Edits to a minibinder against a Flavobacterium DUF306 domain-containing protein

Target sequence: MKKILGIIAVAAFVTGCGSTKGDTPQQMLTTSTWELQSIQGKKATMEDFANGMPYVNFAADYKINGKGGCNNFSGSYNLNEEGGINISRLVSTKMYCDGVRENDFLQLLETSDAVDVDKDKITLLKQTKEVLVLVPKK

Starting binder, 85 residues: REYELYELRRRIFRAAREELRRAEEEAGGRSIELRMRVRFEDGSEERYSARSMREARKIVSYIVERYAGRGRRFTVEMEVVILPP

The site on this DUF306 protein was largely acidic. The binder's first helix lay across target Asp116, Asp118 and Glu130, also meeting Pro25, Val117, Leu125 and Thr128. Its second helix rested against target Glu82, Gly83, Ala114, Gln127 and Thr128. All structures and binding outcomes here were predicted by computer, not measured.

Each mutant was made from, and compared with, the parent sequence, meaning the best design up to that point. Target residues are labelled as such, and all others belong to the binder.

Mutant 1. The first helix received aspartate in place of Arg17 and leucine in place of Glu24. Arg17 had lain against target Leu125 and formed a salt bridge with target Glu130, and both old residues had hydrogen-bonded to target Thr128. The mutant was predicted to bind far worse. It could not be placed reliably on the target. Losing those polar contacts and bringing an acid near target Glu130 were plausible causes.

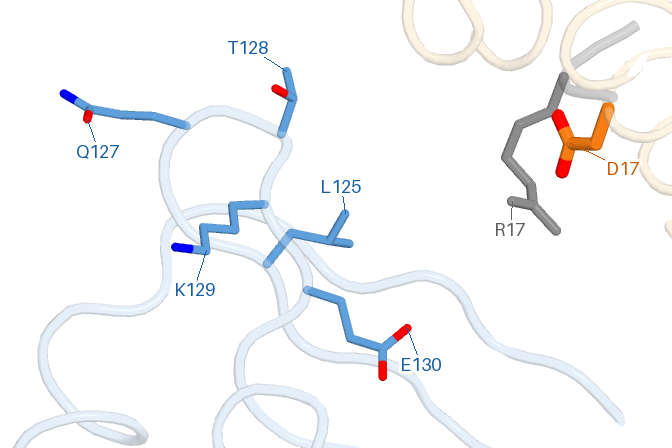
Aspartate (new, orange) in place of Arg17 (old, gray), with target Leu125, Thr128 and Glu130 in blue. These views use one predicted model apiece and draw its polar contacts as dashes; the description keeps to bonds found in a majority of the models.

Mutant 2. Threonine went in place of both Arg17 and Glu24, the partners of target Thr128, and glutamine in place of Val81, which had grazed target Lys2 and Lys3 from the third strand. This set came out far behind in the prediction. No dependable complex emerged. Threonine, though polar, was probably too short to reproduce the contacts of either long, charged side chain.

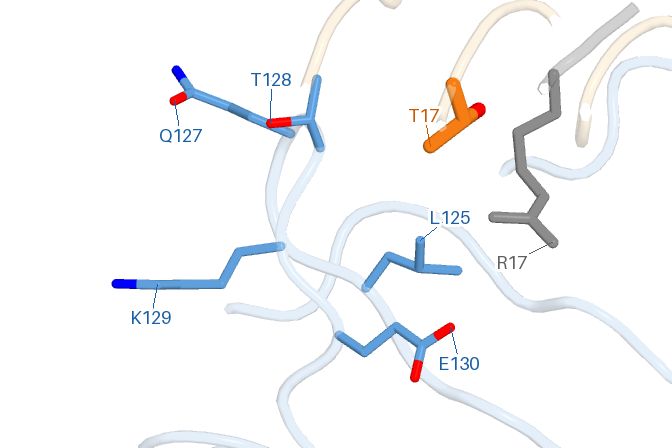
Threonine in place of Arg17, near target Leu125, Thr128 and Glu130.

Mutant 3. The second helix took valine in place of Arg57, glutamate in place of Gly69 and isoleucine in place of Arg70. Only Arg57 had made steady contact, with target Glu82, Gly83 and Ala114. The edits were expected to reduce affinity greatly. The binding geometry was uncertain, but removing a positive charge from an acidic patch was a likely contributor.

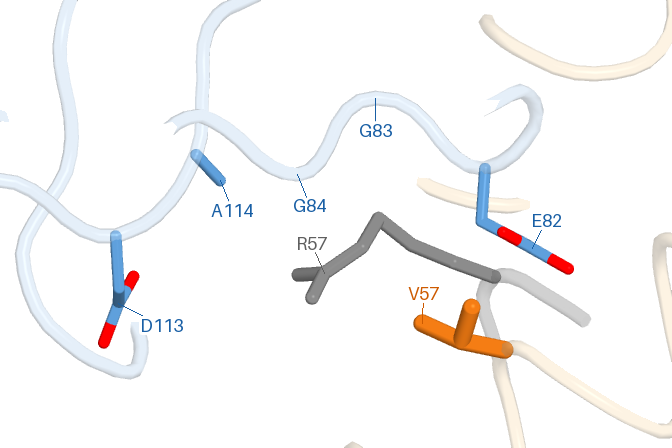
Valine in place of Arg57, beside target Glu82, Asp113 and Ala114.

Mutant 4. Tryptophan stood in place of both Tyr6 and Leu8 in the first helix. Tyr6 had nestled against target Pro25 and Val117, hydrogen-bonding to the latter's backbone, while Leu8 had no regular partner. The mutant underperformed in silico. Its contacts could not be assigned. Tryptophan is bulkier than tyrosine and lacks its hydroxyl, so it may have fitted poorly at position 6.

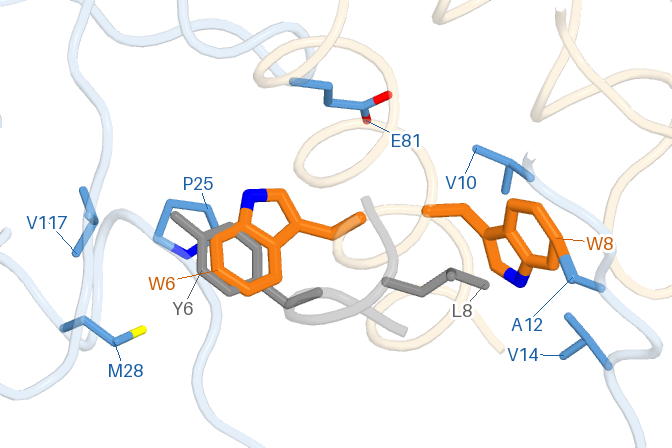
Tryptophan in place of Tyr6 and Leu8, with target Ala12, Val14, Pro25 and Val117.

Mutant 5. The edits were aspartate in place of Met53, which had leaned on target Gln127 and Thr128, and alanine in place of Gly69, which had made no lasting contact. This second-helix pair was predicted to weaken binding. No clear placement resulted. A short, charged aspartate presumably covered that target loop less well than flexible methionine.

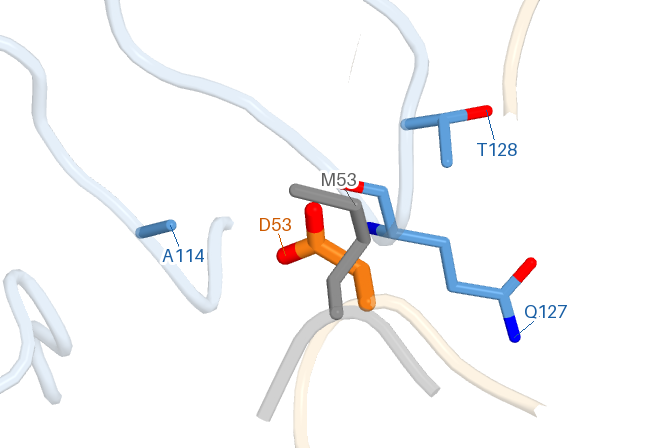
Aspartate in place of Met53, near target Ala114, Gln127 and Thr128.

Mutant 6. The first helix carried lysine in place of Arg22, which had no steady partner, and glycine in place of Glu24, which had hydrogen-bonded to target Thr128. The prediction put it far behind the parent sequence. The complex was poorly defined. Glycine removed the bonding side chain and may also have loosened the helix, and every mutant that replaced Glu24 fared badly, though always alongside other edits.

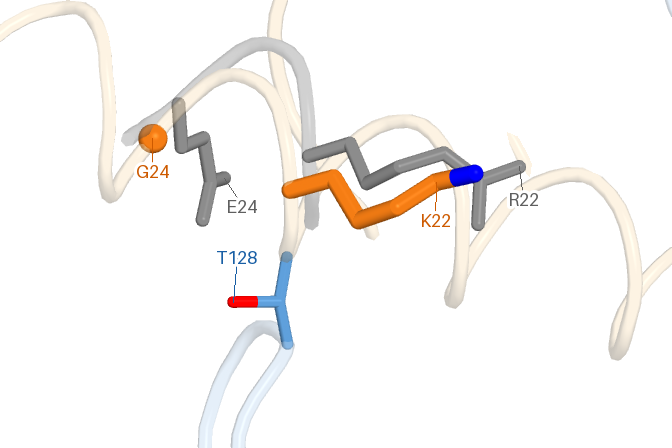
Lysine in place of Arg22 and glycine in place of Glu24, with target Thr128.

Mutant 7. Valine went in place of Leu8, which lacked steady contacts, and methionine in place of Arg14, which had formed a salt bridge from the first helix to target Asp116 while sitting near the like charge of target Lys121. The pair was expected to reduce affinity. No trustworthy arrangement was found. Either the lost positive charge or valine's poor fit in helices could have been responsible.

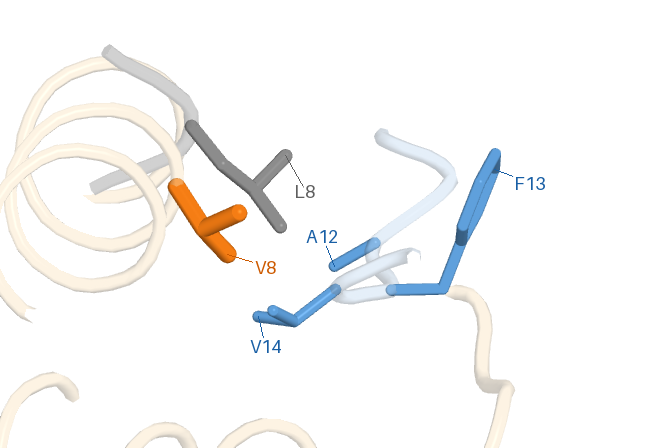
Valine in place of Leu8, near target Ala12, Phe13 and Val14.

Mutant 8. This mutant had leucine in place of Arg10, the first-helix salt-bridge partner of target Asp116 and Asp118, and lysine in place of Glu79, a third-strand residue that had brushed target Ile4. It was predicted to bind worse. The binder shifted, leaving Leu10 against target Asp116 and Lys79 just reaching target Ile7. Arg14 switched its salt bridge to target Asp118 and Arg57 took up target Asp116, apparently without making up for the missing arginine.

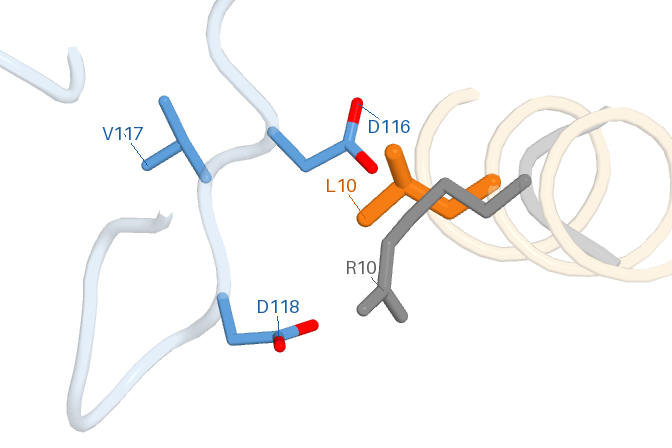
Leucine in place of Arg10, facing target Asp116, Val117 and Asp118.

Mutant 9. Methionine in place of Arg9 and alanine in place of Glu19 altered first-helix positions that had no persistent target contact. The mutant outperformed in silico and became the parent sequence. Met9 lightly touched target Glu81 and Glu82, while Ala19 found no partner. These contacts did not explain the gain, although both new residues generally suit helices.

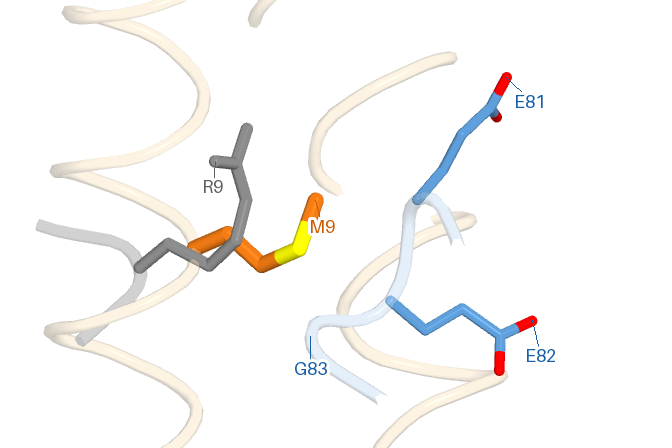
Methionine in place of Arg9, beside target Glu81, Glu82 and Gly83.

Mutant 10. Arginine went in place of Phe13, a first-helix residue with no steady contact, and threonine in place of Val81, which by then rested on target Lys2. The edits were predicted to strengthen binding greatly, and both were carried forward. Arg13 lay against target Glu82 and hydrogen-bonded to its backbone, while Thr81 only skimmed target Lys3 and Ile4. Arg57 and Ser61 gained hydrogen bonds to the backbones of target Glu82 and Glu81, respectively. A better hold on this acidic loop probably helped, but neither edit was tested alone.

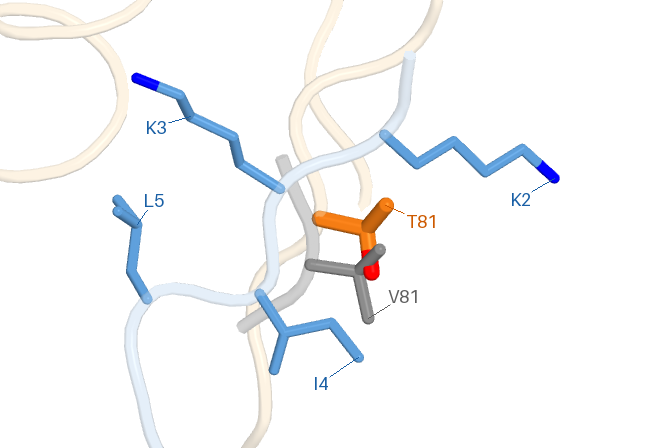
Threonine in place of Val81, alongside target Lys2, Lys3, Ile4 and Leu5.

Mutant 11. The edits were isoleucine in place of Glu4 and valine in place of Ala23 in the first helix, with methionine in place of Thr75 in the third strand. The old residues had touched target Val14, Leu5 (faintly) and Ala11, respectively. The mutant underperformed by a wide margin in silico. In a shifted complex, Ile4 met target Gly16, Met75 grazed target Ile8 and Val10, and Val23 had no steady partner. Tyr3 no longer lay against target Met28, nor Tyr6 against target Val117, suggesting that the added hydrophobic bulk had unseated the helix.

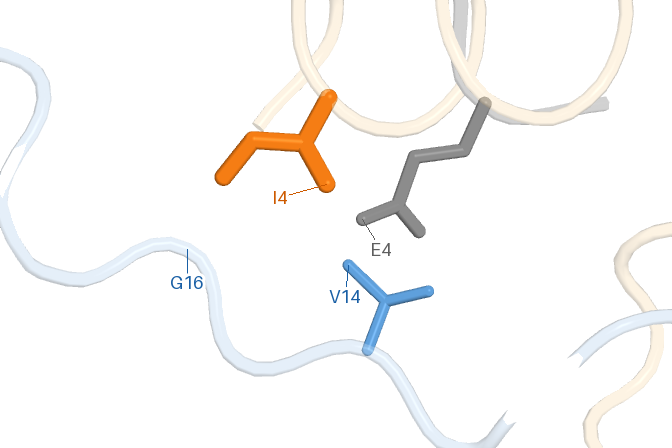
Isoleucine in place of Glu4, near target Val14 and Gly16, with the old binder laid onto the new pose.

Mutant 12. Alanine stood in place of both Gly69 and Val76. Gly69 had made glancing contact with target Gly18, and Val76, in the third strand, had hydrogen-bonded backbone to backbone with target Val10. Predicted binding was much worse. The binder's position was unresolved. Alanine can make the same backbone bond but favors strands less than valine, so the pairing may have suffered. Alanine at position 69, shared with mutant 5, was also suspect.

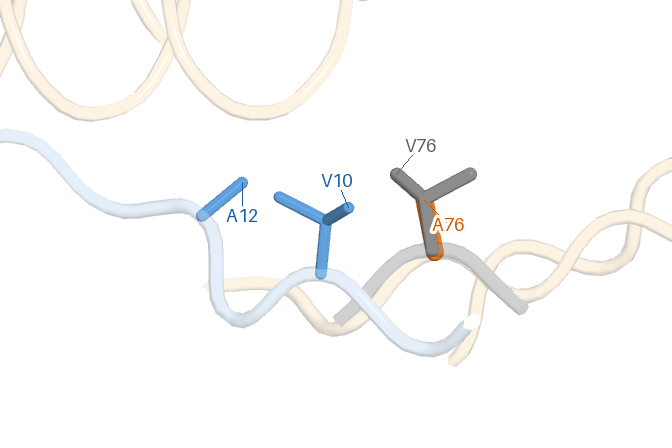
Alanine in place of Val76, laid onto the parent's pose near target Val10 and Ala12.

Mutant 13. Lysine went in place of both Arg30, a loop residue without steady contacts, and Arg57, which had touched target Ala114 and Glu82 and hydrogen-bonded to the latter's backbone. The edits were expected to reduce affinity sharply. No reliable contacts could be read. Since charge was preserved, arginine's reach and broad hydrogen-bonding group may have mattered at position 57, consistent with mutant 3.

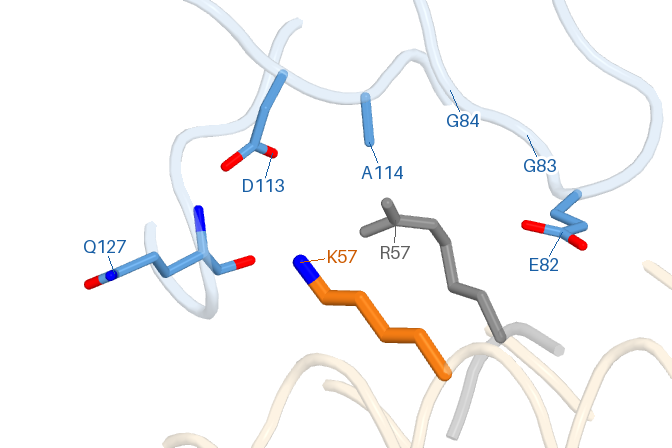
Lysine in place of Arg57, laid onto the parent's pose beside target Glu82, Asp113 and Ala114.

Mutant 14. Phenylalanine in place of Arg10 came with isoleucine in place of Pro84. Arg10 had bridged target Asp116 and Asp118 and hydrogen-bonded to the backbone of target Val117, while Pro84, in the binder's tail, had rested on target Lys2. The mutant came out far behind in the prediction. Phe10 settled against target Pro25 and Val117, and Tyr6 lost its hold on that valine. Ile84 paired with the backbone of target Lys3. As with leucine at position 10, nonpolar contact seemed a poor substitute for salt bridges.

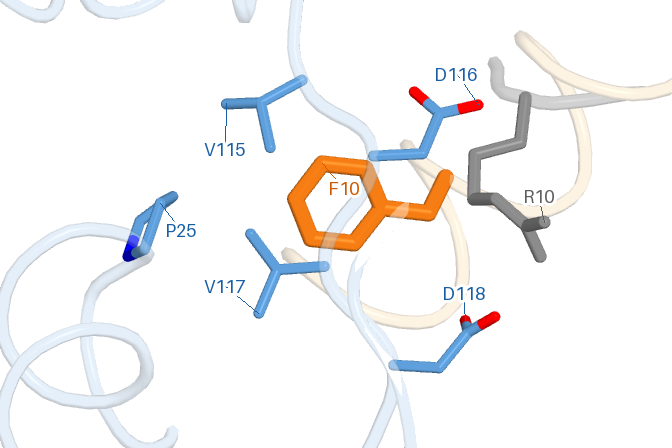
Phenylalanine in place of Arg10, with target Pro25, Asp116, Val117 and Asp118.

Mutant 15. The binder received valine in place of Tyr6, which had engaged target Pro25 and Val117, and serine in place of Met53, which had lain against target Gln127. Together they were predicted to weaken binding severely. No convincing complex formed in the model. Both smaller side chains probably left gaps, and valine could not supply tyrosine's hydrogen bond.

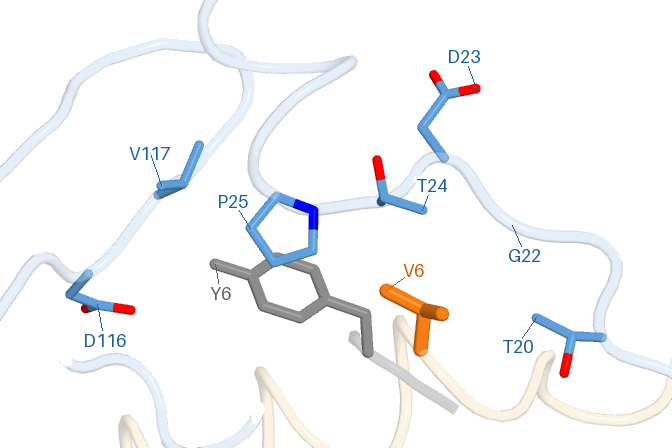
Valine in place of Tyr6, near target Thr24, Pro25 and Val117.

Mutant 16. The edits were lysine in place of Arg14, phenylalanine in place of Ser61 and proline in place of Val80. Arg14 had by then only brushed target Asp116. Ser61, in the second helix, had hydrogen-bonded to the backbone of target Glu81, and Val80, in the third strand, had paired with that of target Leu5. The set was expected to enhance affinity and was kept. Phe61 lay across target Glu81 and Glu82, Pro80 kept the backbone bond while pressing against target Leu5, and Lys14 had no steady contact. Arg13 took over the salt bridge to target Asp116 from Arg10. Closer packing may have helped, though no single edit could be credited.

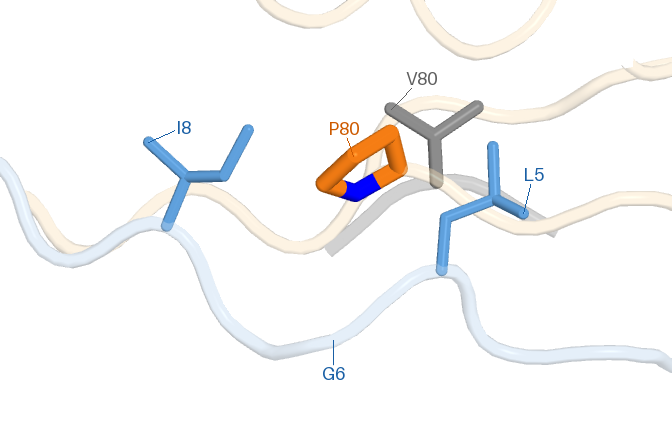
Proline in place of Val80, beside target Leu5, Gly6 and Ile8.

Mutant 16 was the best design overall and was predicted to bind far better than the start. It carried Met9, Arg13, Lys14, Ala19, Phe61, Pro80 and Thr81.

Final sequence: REYELYELMRRIRKAAREALRRAEEEAGGRSIELRMRVRFEDGSEERYSARSMREARKIVFYIVERYAGRGRRFTVEMEPTILPP

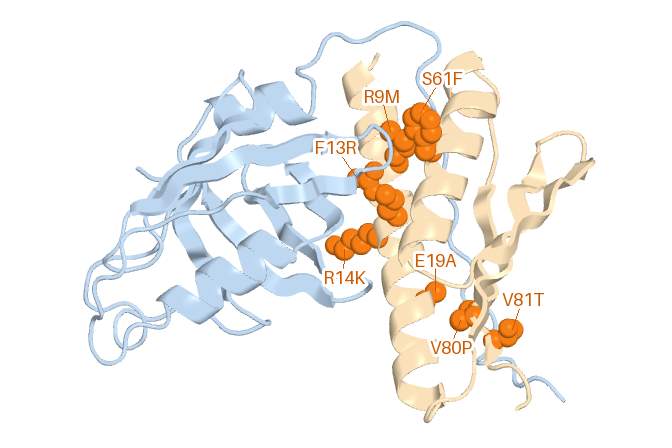
The whole final complex, with the target pale blue, the binder pale orange and the side chains that differ from the start as orange spheres.

Because edits always came in groups, the preferences at single positions were inferences. Along the first helix, the predictions favored arginines at 10, 13 and 17, facing target Asp118, Asp116 and Glu130. They also favored tyrosine at 6 against target Pro25 and Val117, and glutamate at 24 to bond with target Thr128. On the second helix, they favored methionine at 53 beside target Gln127, with arginine at 57 and phenylalanine at 61 around target Glu82. The third strand, through positions 76, 78, 80 and 82, paired with the target's backbone between Lys3 and Val10.

The predictions disfavored mutants with a hydrophobic residue at 10, a short side chain at 17 or 53, or any tested replacement at 6, 24 or 57, even lysine for Arg57. The predicted gains came from editing positions with little or modest side-chain contact while leaving the main anchors in place.